The target was a BLUF domain-containing protein from Caulobacterales: MTDPLARRGLYRLIYASRAADPAAIDETLRAVVASSIQNNRIDDITGFLAAGEGRFLQVLEGPGQTVAQAYERIGADPRHDEIVLIADGPAERRLFSDWNMGQRRLAAEDASALSEVGLEHFTPAGLDEERAIRLLSLLGARHLR

The starting design was a 74-residue minibinder: NFDMKKVEKTVDLYLERIGAEPIAVFIVEKDGDLVVMTKQENSAIKFVFDKDSELLSFFYGMDPEAYDEFVEEN

Co-folded model of the target and the binder:
């Protein structure tokens, strides 16, 4: 019997992964978006997905069991591998809630955001939670105006 | 300077995949990027294309008022 308080309330989950086919990254991103739109609207999940140099970094925020179920689907998705869980825990508030899901393909101007979290290249698997949130926040802020 | 046929093709592919039916579209060049924003009955979607007309950023499930605010500010 599971703890009745297990995964209740708002959770934040952050993971990094490697694209299975980096040459088809645009097609992969379109397919991920379509799946995310359908599931996230129904599941009350919000977040942000950064893609670059054949790698992904994503944050999901929402009801704890719903986020866990989304991560199971992500783990089963053959379009990426080498999945590293950076964070999974309770959150007091959403940080990525102006949309259901945003995504960004990293570009040269993002080098300053990578540098702020100690990265020369987009290698998110080594980030801790604080630096992953920082990077995703900096990348998400580029859409605001 | 933007390849508008390429931009439209990308937007149409995304809208088709997600089943979105736009009722309004706003296009503006901002800081060297091309921004295409669509409004649906219950949502807004923002696409940002780089100088090579490649999709740089995509944001879906925004409130439809975000479209109106963006048009007002740009």
């Amino acid at each position: 019997m599971t703890d009745p308080l297990a995964r209740r309330g708002l959770y934040r989950l952050i993971y990094a992964s490697r694209a299975a086919d980096p040459a088809a990254i645009d097609e992969t991103l379109r397919a991920v978006v379509a799946s995310s739109i359908q599931n996230n609207r129904i599941d009350d999940i919000t977040g942000f997905l950064a893609a670059g140099e054949g790698r992904f970094l994503q944050v999901l925020e929402g009801p704890g069991q719903t986020v866990a179920q989304a991560y199971e689907r992500i783990g089963a998705d053959p379009r990426h591998d080498e999945i590293v869980l950076i964070a999974d825990g309770p959150a007091e508030r959403r940080l990525f809630s102006d949309w259901n899901m945003g995504q960004r393909r990293l570009a040269a101007e993002d080098a300053s955001a990578l540098s702020e979290v100690g990265l020369e290249h987009f290698t998110p698997a080594g980030l801790d939670e604080e630096r992953a949130i920082r990077l995703l926040s900096l990348l998400g802020a580029r859409h605001l105006r | 300077n933007f390849d508008m046929k390429k931009v439209e093709k990308t937007v149409d592919l995304y809208l088709e995949r997600i089943g979105a039916e736009p009722i309004a579209v706003f296009i503006v060049e901002k800081d060297g990027d091309l921004v295409v924003m669509t409004k649906q009955e219950n949502s807004a979607i923002k696409f940002v294309f780089d100088k090579d007309s490649e999709l740089l950023s995509f944001f879906y499930g925004m409130d439809p008022e975000a479209y109106d605010e963006f048009v007002e500010e740009n």

The site centered on the target strand running from N100 to R105, flanked by a helix bearing R30, V33 and I37 and by a largely aromatic patch of F48, W99 and H143. The binder's fourth strand paired with that target strand through backbone hydrogen bonds, while its first helix lay against the target helix. Every structure and outcome here was computed, and none was measured.

Design 1 changed the binder's fourth strand with L56F, F59Y and Y60F, and was a poorer predicted binder than the start. Positions 56 and 60 lost their backbone hydrogen bonds to the target. F59 had nestled among target F48, W99, G102 and H143, whereas tyrosine packed against only W99 and bonded to the H143 backbone. Even modest swaps, taken together, loosened the strand pairing.

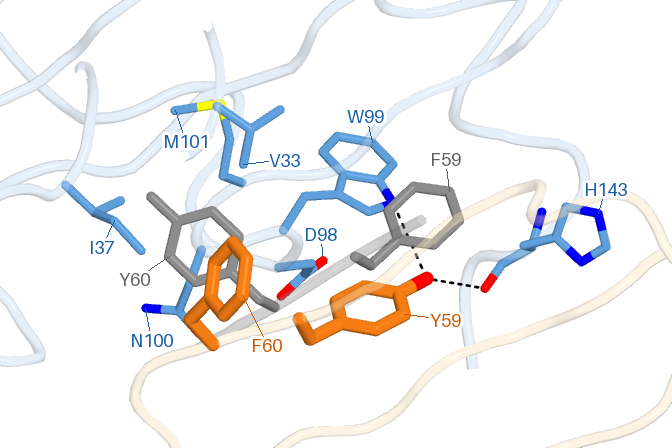
Y60F and F59Y near target I37, W99 and H143, with old side chains gray, new ones orange and target residues blue. Dashes in these pictures mark polar contacts in a single prediction; the discussion ignores those that don't recur across predictions.

Design 2 put K46L and V48I into the third strand and outperformed the start in silico. Leucine gave up the lysine's hydrogen bond to the target H143 backbone and only grazed H143 and L144, but isoleucine reached H143, where valine had made no lasting contact. Binder Y60 also gained a hydrogen bond to target R41. Extra nonpolar surface near H143 may have helped, though neither mutation was tested alone. This became the parent, the base for further mutations.

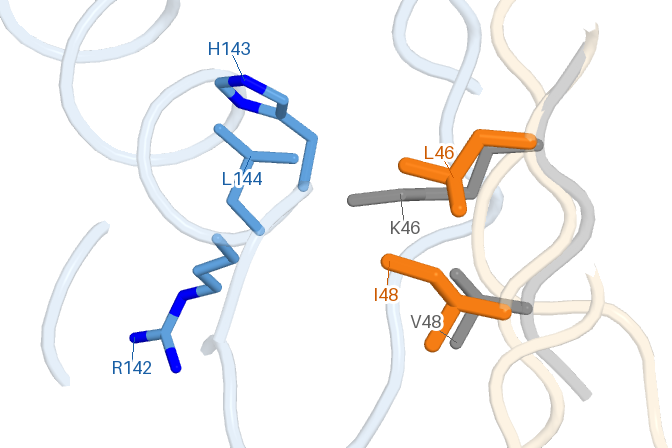
K46L and V48I beside target R142, H143 and L144.

In design 3, I18V, I48V and E54L were predicted to be strongly deleterious. The valines shortened side chains that had rested on target I37 and H143, and no reliable binding pose emerged. Any benefit from removing the repulsion between binder E54 and target D26 was apparently outweighed.

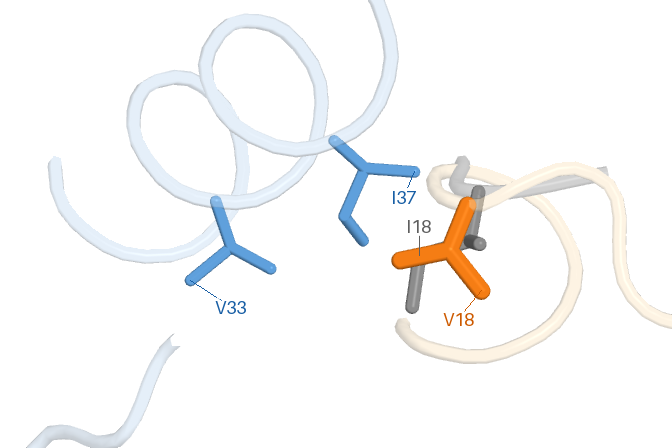
I18V overlaid on the parent's pose, with target V33 and I37.

Design 4, with L46T, L56Y and Y60E, was a far poorer predicted binder, and its placement was uncertain. Binder Y60 had covered target I37 and bonded to R41. Glutamate would put a charge beside that nonpolar isoleucine, a plausible cost, although the other mutations may have contributed.

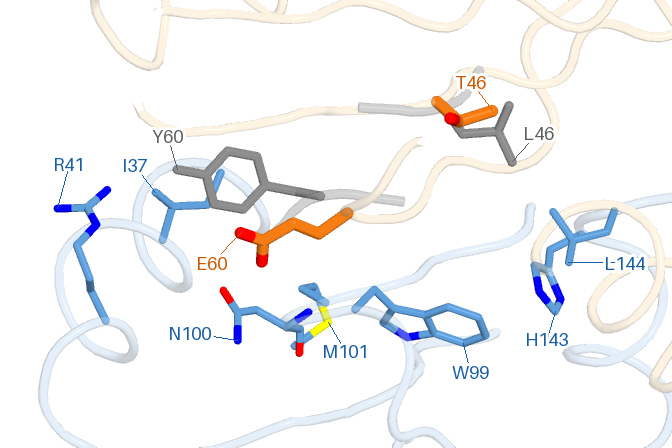
Y60E and L46T overlaid on the parent's pose, with target I37, R41 and H143.

Y14K in the first helix and F59Y in the fourth strand gave design 5, which badly underperformed the parent in silico. Y14 had leaned on target R30 and V33 and bonded to Q103. Lysine could be repelled by R30, and a hydroxyl might suit F59's nonpolar niche poorly, but there was no dependable complex to confirm either idea.

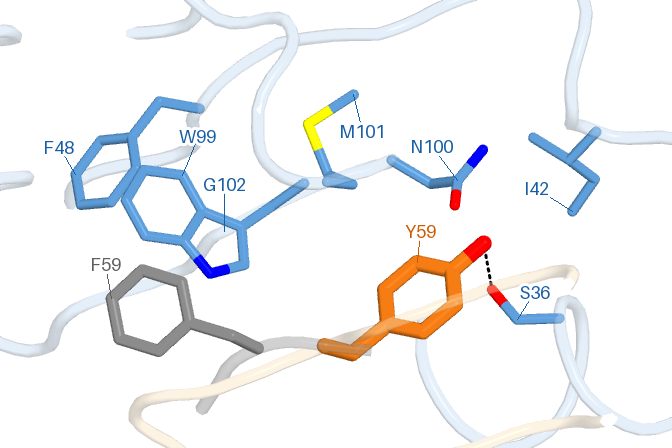
F59Y among target F48, W99 and G102.

Design 6 paired I18H with L56I and was predicted to be deleterious. Histidine still touched target I37 and added A34, while isoleucine kept the backbone bond to target R105. Binder Y60 lost its bond to target R41, but otherwise the contacts offered little explanation.

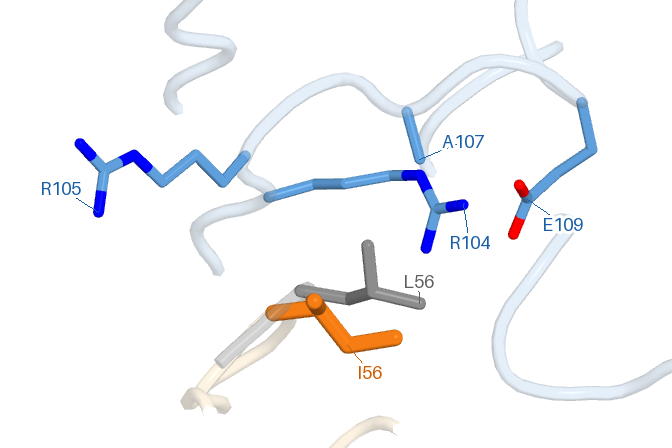
L56I beside target R104 and R105.

Design 7 combined E54R, L56F and F58I and was a much poorer predicted binder. Arginine near target D26 looked attractive on charge alone, yet the binder found no convincing position. One possible reason was the loss of the F58 ring, which had lain against target V33 from the middle of the paired strand.

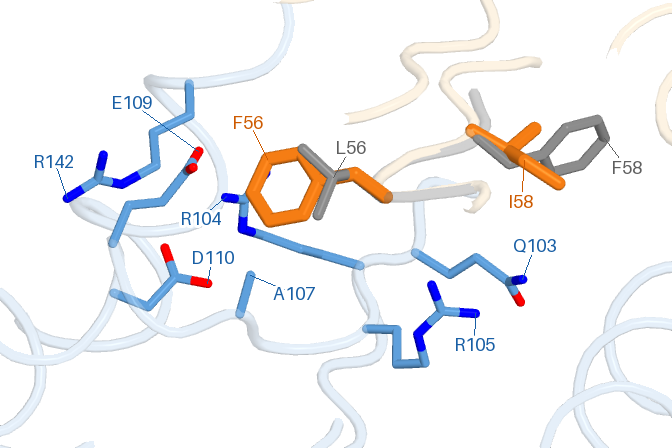
L56F and F58I overlaid on the parent's pose, along target Q103, R104 and R105.

K30W, L56W and F59T, in design 8, were predicted to be highly deleterious. The binder adopted a different pose, in which W30 had no consistent partner and W56 merely brushed target N100. T59 bonded to N100 and touched target W99, but lacked phenylalanine's contacts with F48, G102 and H143. The new hydrogen bonds seemingly did not repay the lost packing and original pairing.

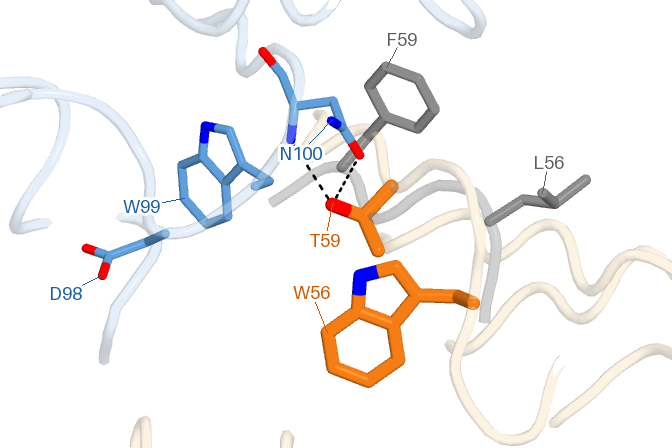
F59T and L56W near target W99 and N100, with the parent overlaid on the variant's pose.

Design 9 carried I18L, L55Y and G61S and underperformed by a wide margin in silico. In the parent, I18 met target I37, loop residue L55 skimmed target R105, and G61 lay lightly against target D98 to N100. The variant could not be placed reliably, and those few contacts did not identify the cause.

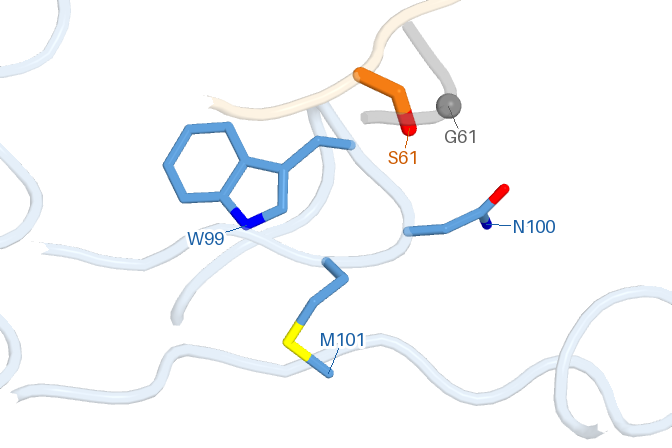
G61S overlaid on the parent's pose, with target W99, N100 and M101.

With D33L in the second strand and F58H in the fourth, design 10 was a far poorer predicted binder. Leucine removed a negative charge near target E109, but histidine offered target V33 a smaller, more polar ring. As with the earlier replacement of F58, no trustworthy pose remained.

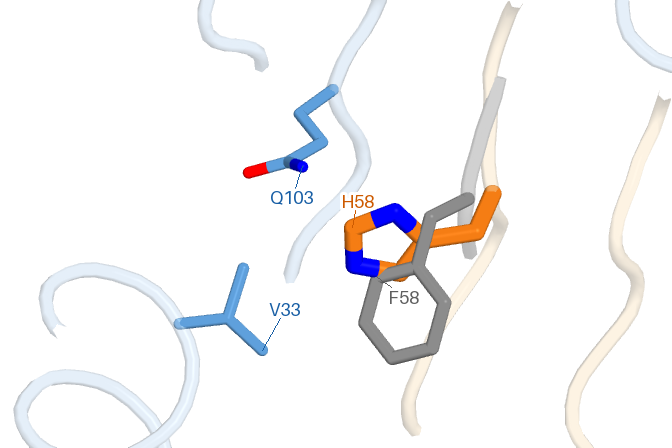
F58H overlaid on the parent's pose, with target V33 and Q103.

Design 11 introduced S57P, F59D and G61Q, together predicted to be severely deleterious. The binding mode was unresolved, but the chemistry suggested reasons. Proline fits strands poorly and lacks the hydroxyl with which serine could bond to target R104, while aspartate would bring a charge up against target F48 and W99.

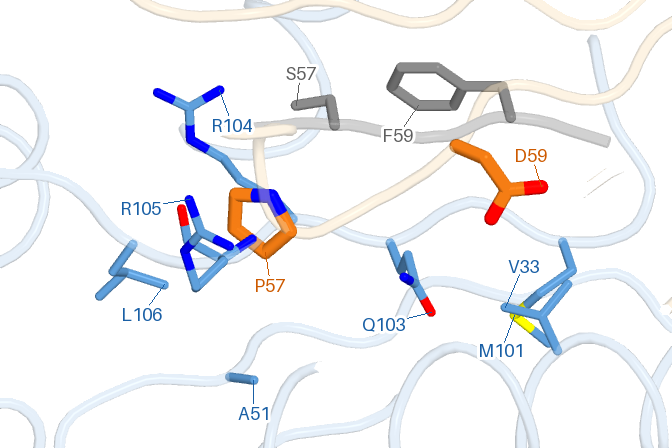
F59D and S57P overlaid on the parent's pose, near target M101, Q103 and R104.

In design 12, I18L and V35I were predicted to be about neutral. Leucine rested on target I37 as isoleucine had, and second-strand position 35 stayed out of regular contact. Binder Y60 traded its bond to target R41 for packing against N100 and M101. Design 2 remained the parent.

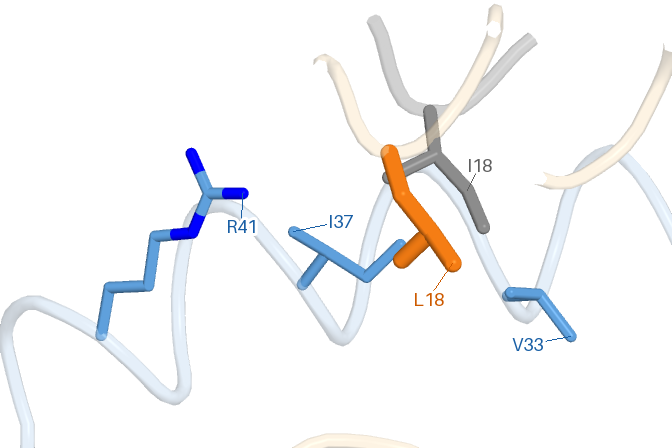
I18L beside target V33, I37 and R41.

Design 13, bearing I48S and L55E, greatly underperformed in silico. Serine removed the nonpolar bulk that had met target H143. Glutamate might in principle have paired with target R105, but no well-defined complex supported such a salt bridge.

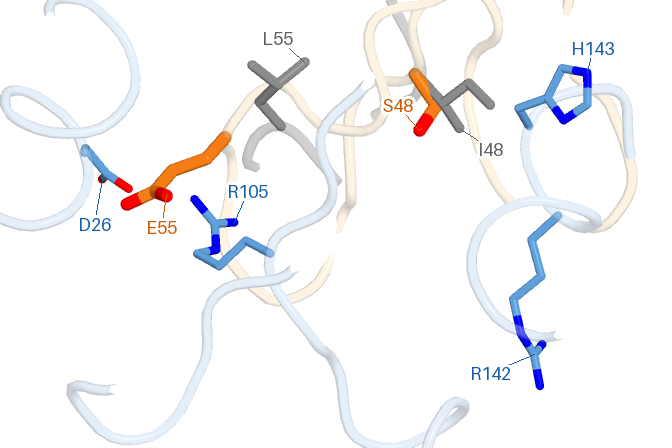
I48S and L55E overlaid on the parent's pose, with target D26, R105 and H143.

S57W, F58T and F59W made design 14 a much poorer predicted binder. They removed both the serine that bonded to target R104 and the ring over target V33, and enlarged the residue facing target G102. The pose was uncertain, so crowding by the tryptophans remained only a possibility.

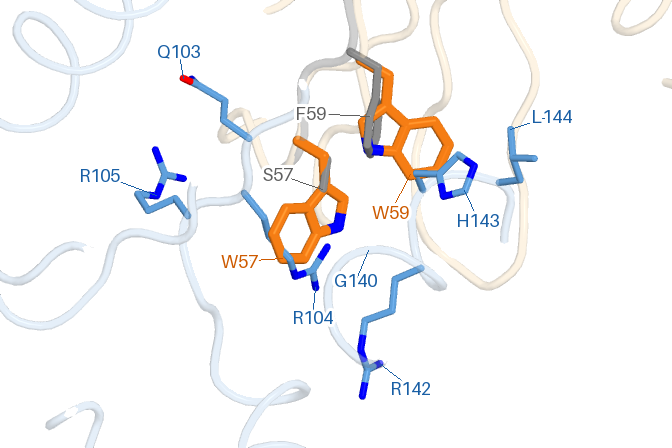
F59W and S57W overlaid on the parent's pose, near target R104, H143 and L144.

Design 15 altered the loops flanking the fourth strand with L55R and M62V, a pair predicted to be strongly deleterious. No credible pose resulted. Arginine may have been repelled by target R105, and valine may have been too short to reach target W99 as methionine had.

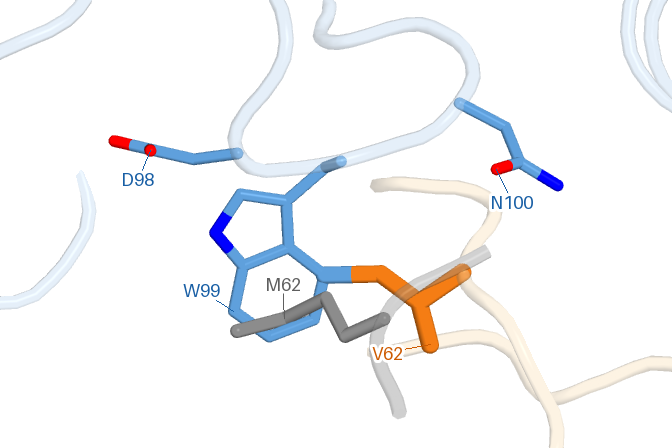
M62V near target D98, W99 and N100.

Design 16 brought together Y14E, F59N and Y60W and underperformed heavily in silico. Aromatic contacts with target V33, F48 and I37 were all at stake, and the binder had no clear placement. Swapping two rings for polar groups probably cost packing that a larger ring at 60 could not replace.

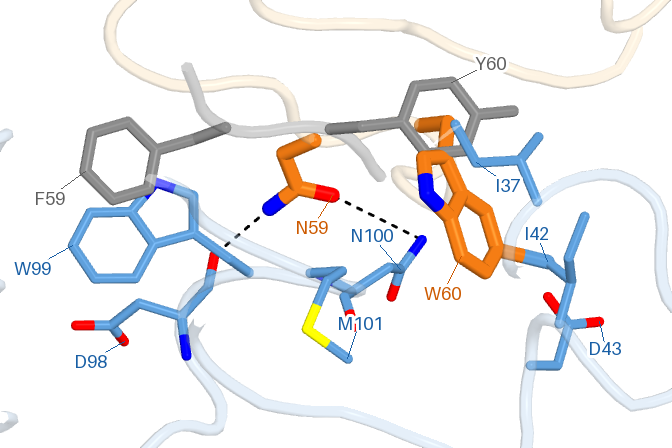
Y60W and F59N near target I37, W99 and M101.

K30S, L46M and L56F left design 17 a far poorer predicted binder, without a reliable pose. K30 and L46 had only grazed the target's C-terminal tail, and L56 had bonded to target R105 through its backbone, so the contacts explained little. Still, every design with an aromatic residue at 56 had fallen behind its parent.

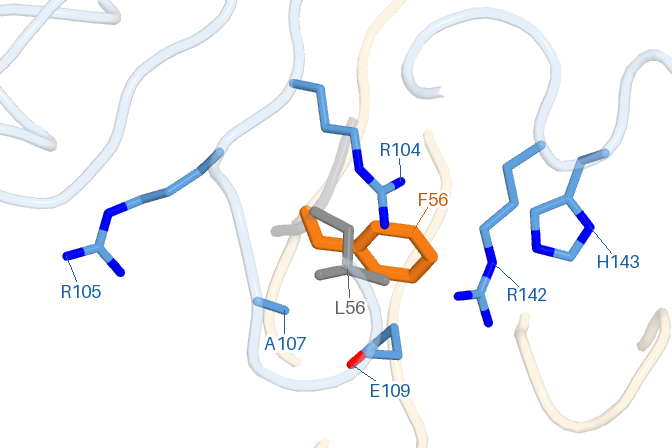
L56F beside target R104, R105 and E109.

Design 18 combined I18L, G61S and M62K and was a better predicted binder, becoming the new parent. L18 touched target A34 as well as I37, S61 settled against target W99, and position 62 moved from W99 to N100, adding a backbone hydrogen bond. Binder M37 and L46 also closed around W99, and Y14 gained a bond to target R105. Fuller coverage of W99 may explain the gain. Design 9 had shared I18L and G61S, so the gap between them lay in L55Y, M62K or both.

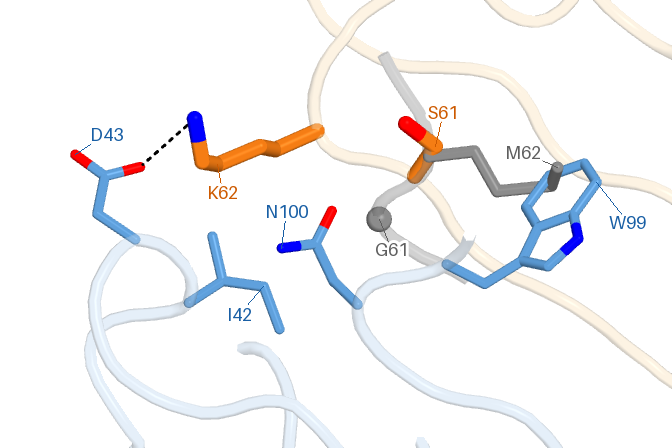
M62K and G61S near target W99 and N100, with the earlier binder overlaid on the variant's pose.

In design 19, L55T and S61Q were predicted to be highly deleterious relative to that parent. L55 had rested against target R105 and S61 against W99. Threonine may have offered too little nonpolar surface, or glutamine too much bulk, but the variant's pose was too uncertain to tell.

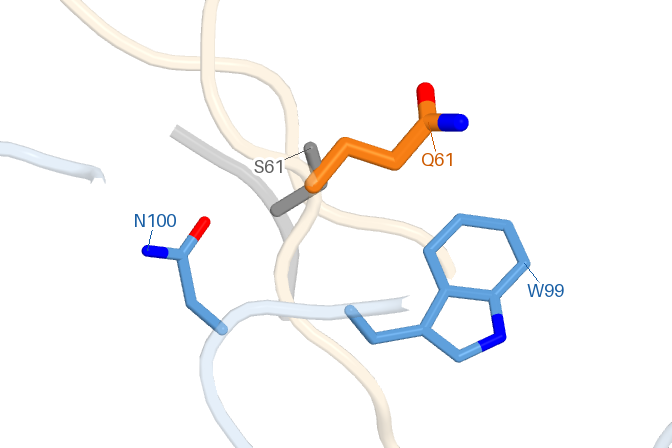
S61Q beside target W99 and N100.

The best overall was design 18, a far better predicted binder than the start, carrying K46L, V48I, I18L, G61S and M62K: NFDMKKVEKTVDLYLERLGAEPIAVFIVEKDGDLVVMTKQENSAILFIFDKDSELLSFFYSKDPEAYDEFVEEN

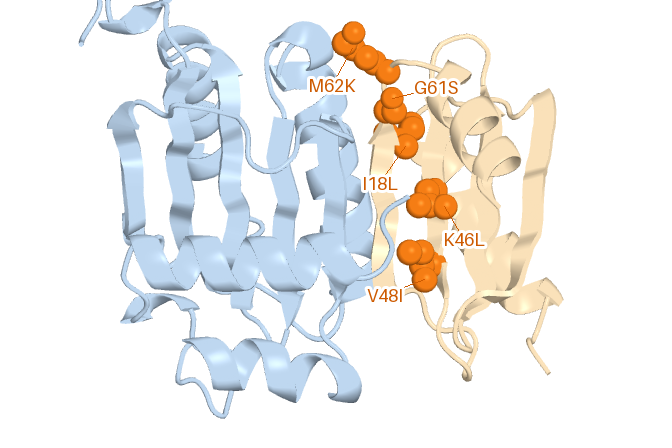
The whole final complex, with the target pale blue, the binder pale orange and side chains that differ from the start as orange spheres.

Against this target, the predictions favored a binder strand at positions 56 to 60 paired with target N100 to R105. Its aromatic side chains carried much of the interface: F58 on target V33, F59 among target F48, W99 and G102, and Y60 on target I37, with S57 bonding to target R104. Around that core, they favored binder Y14 and an aliphatic residue at 18 against the target helix, nonpolar L46 and I48 toward target W99 and H143, leucine at 55, and a small serine at 61 alongside K62.

Because mutations always came in groups, the warnings are patterns rather than single-residue rules. The predictions disfavored designs that replaced any ring at 58 to 60, even with a similar one, as well as those that put a charge at 14, shrank 48, replaced L55, made 56 aromatic or placed glutamine at 61. Removing a like-charge pair never made up for the accompanying changes to packed side chains.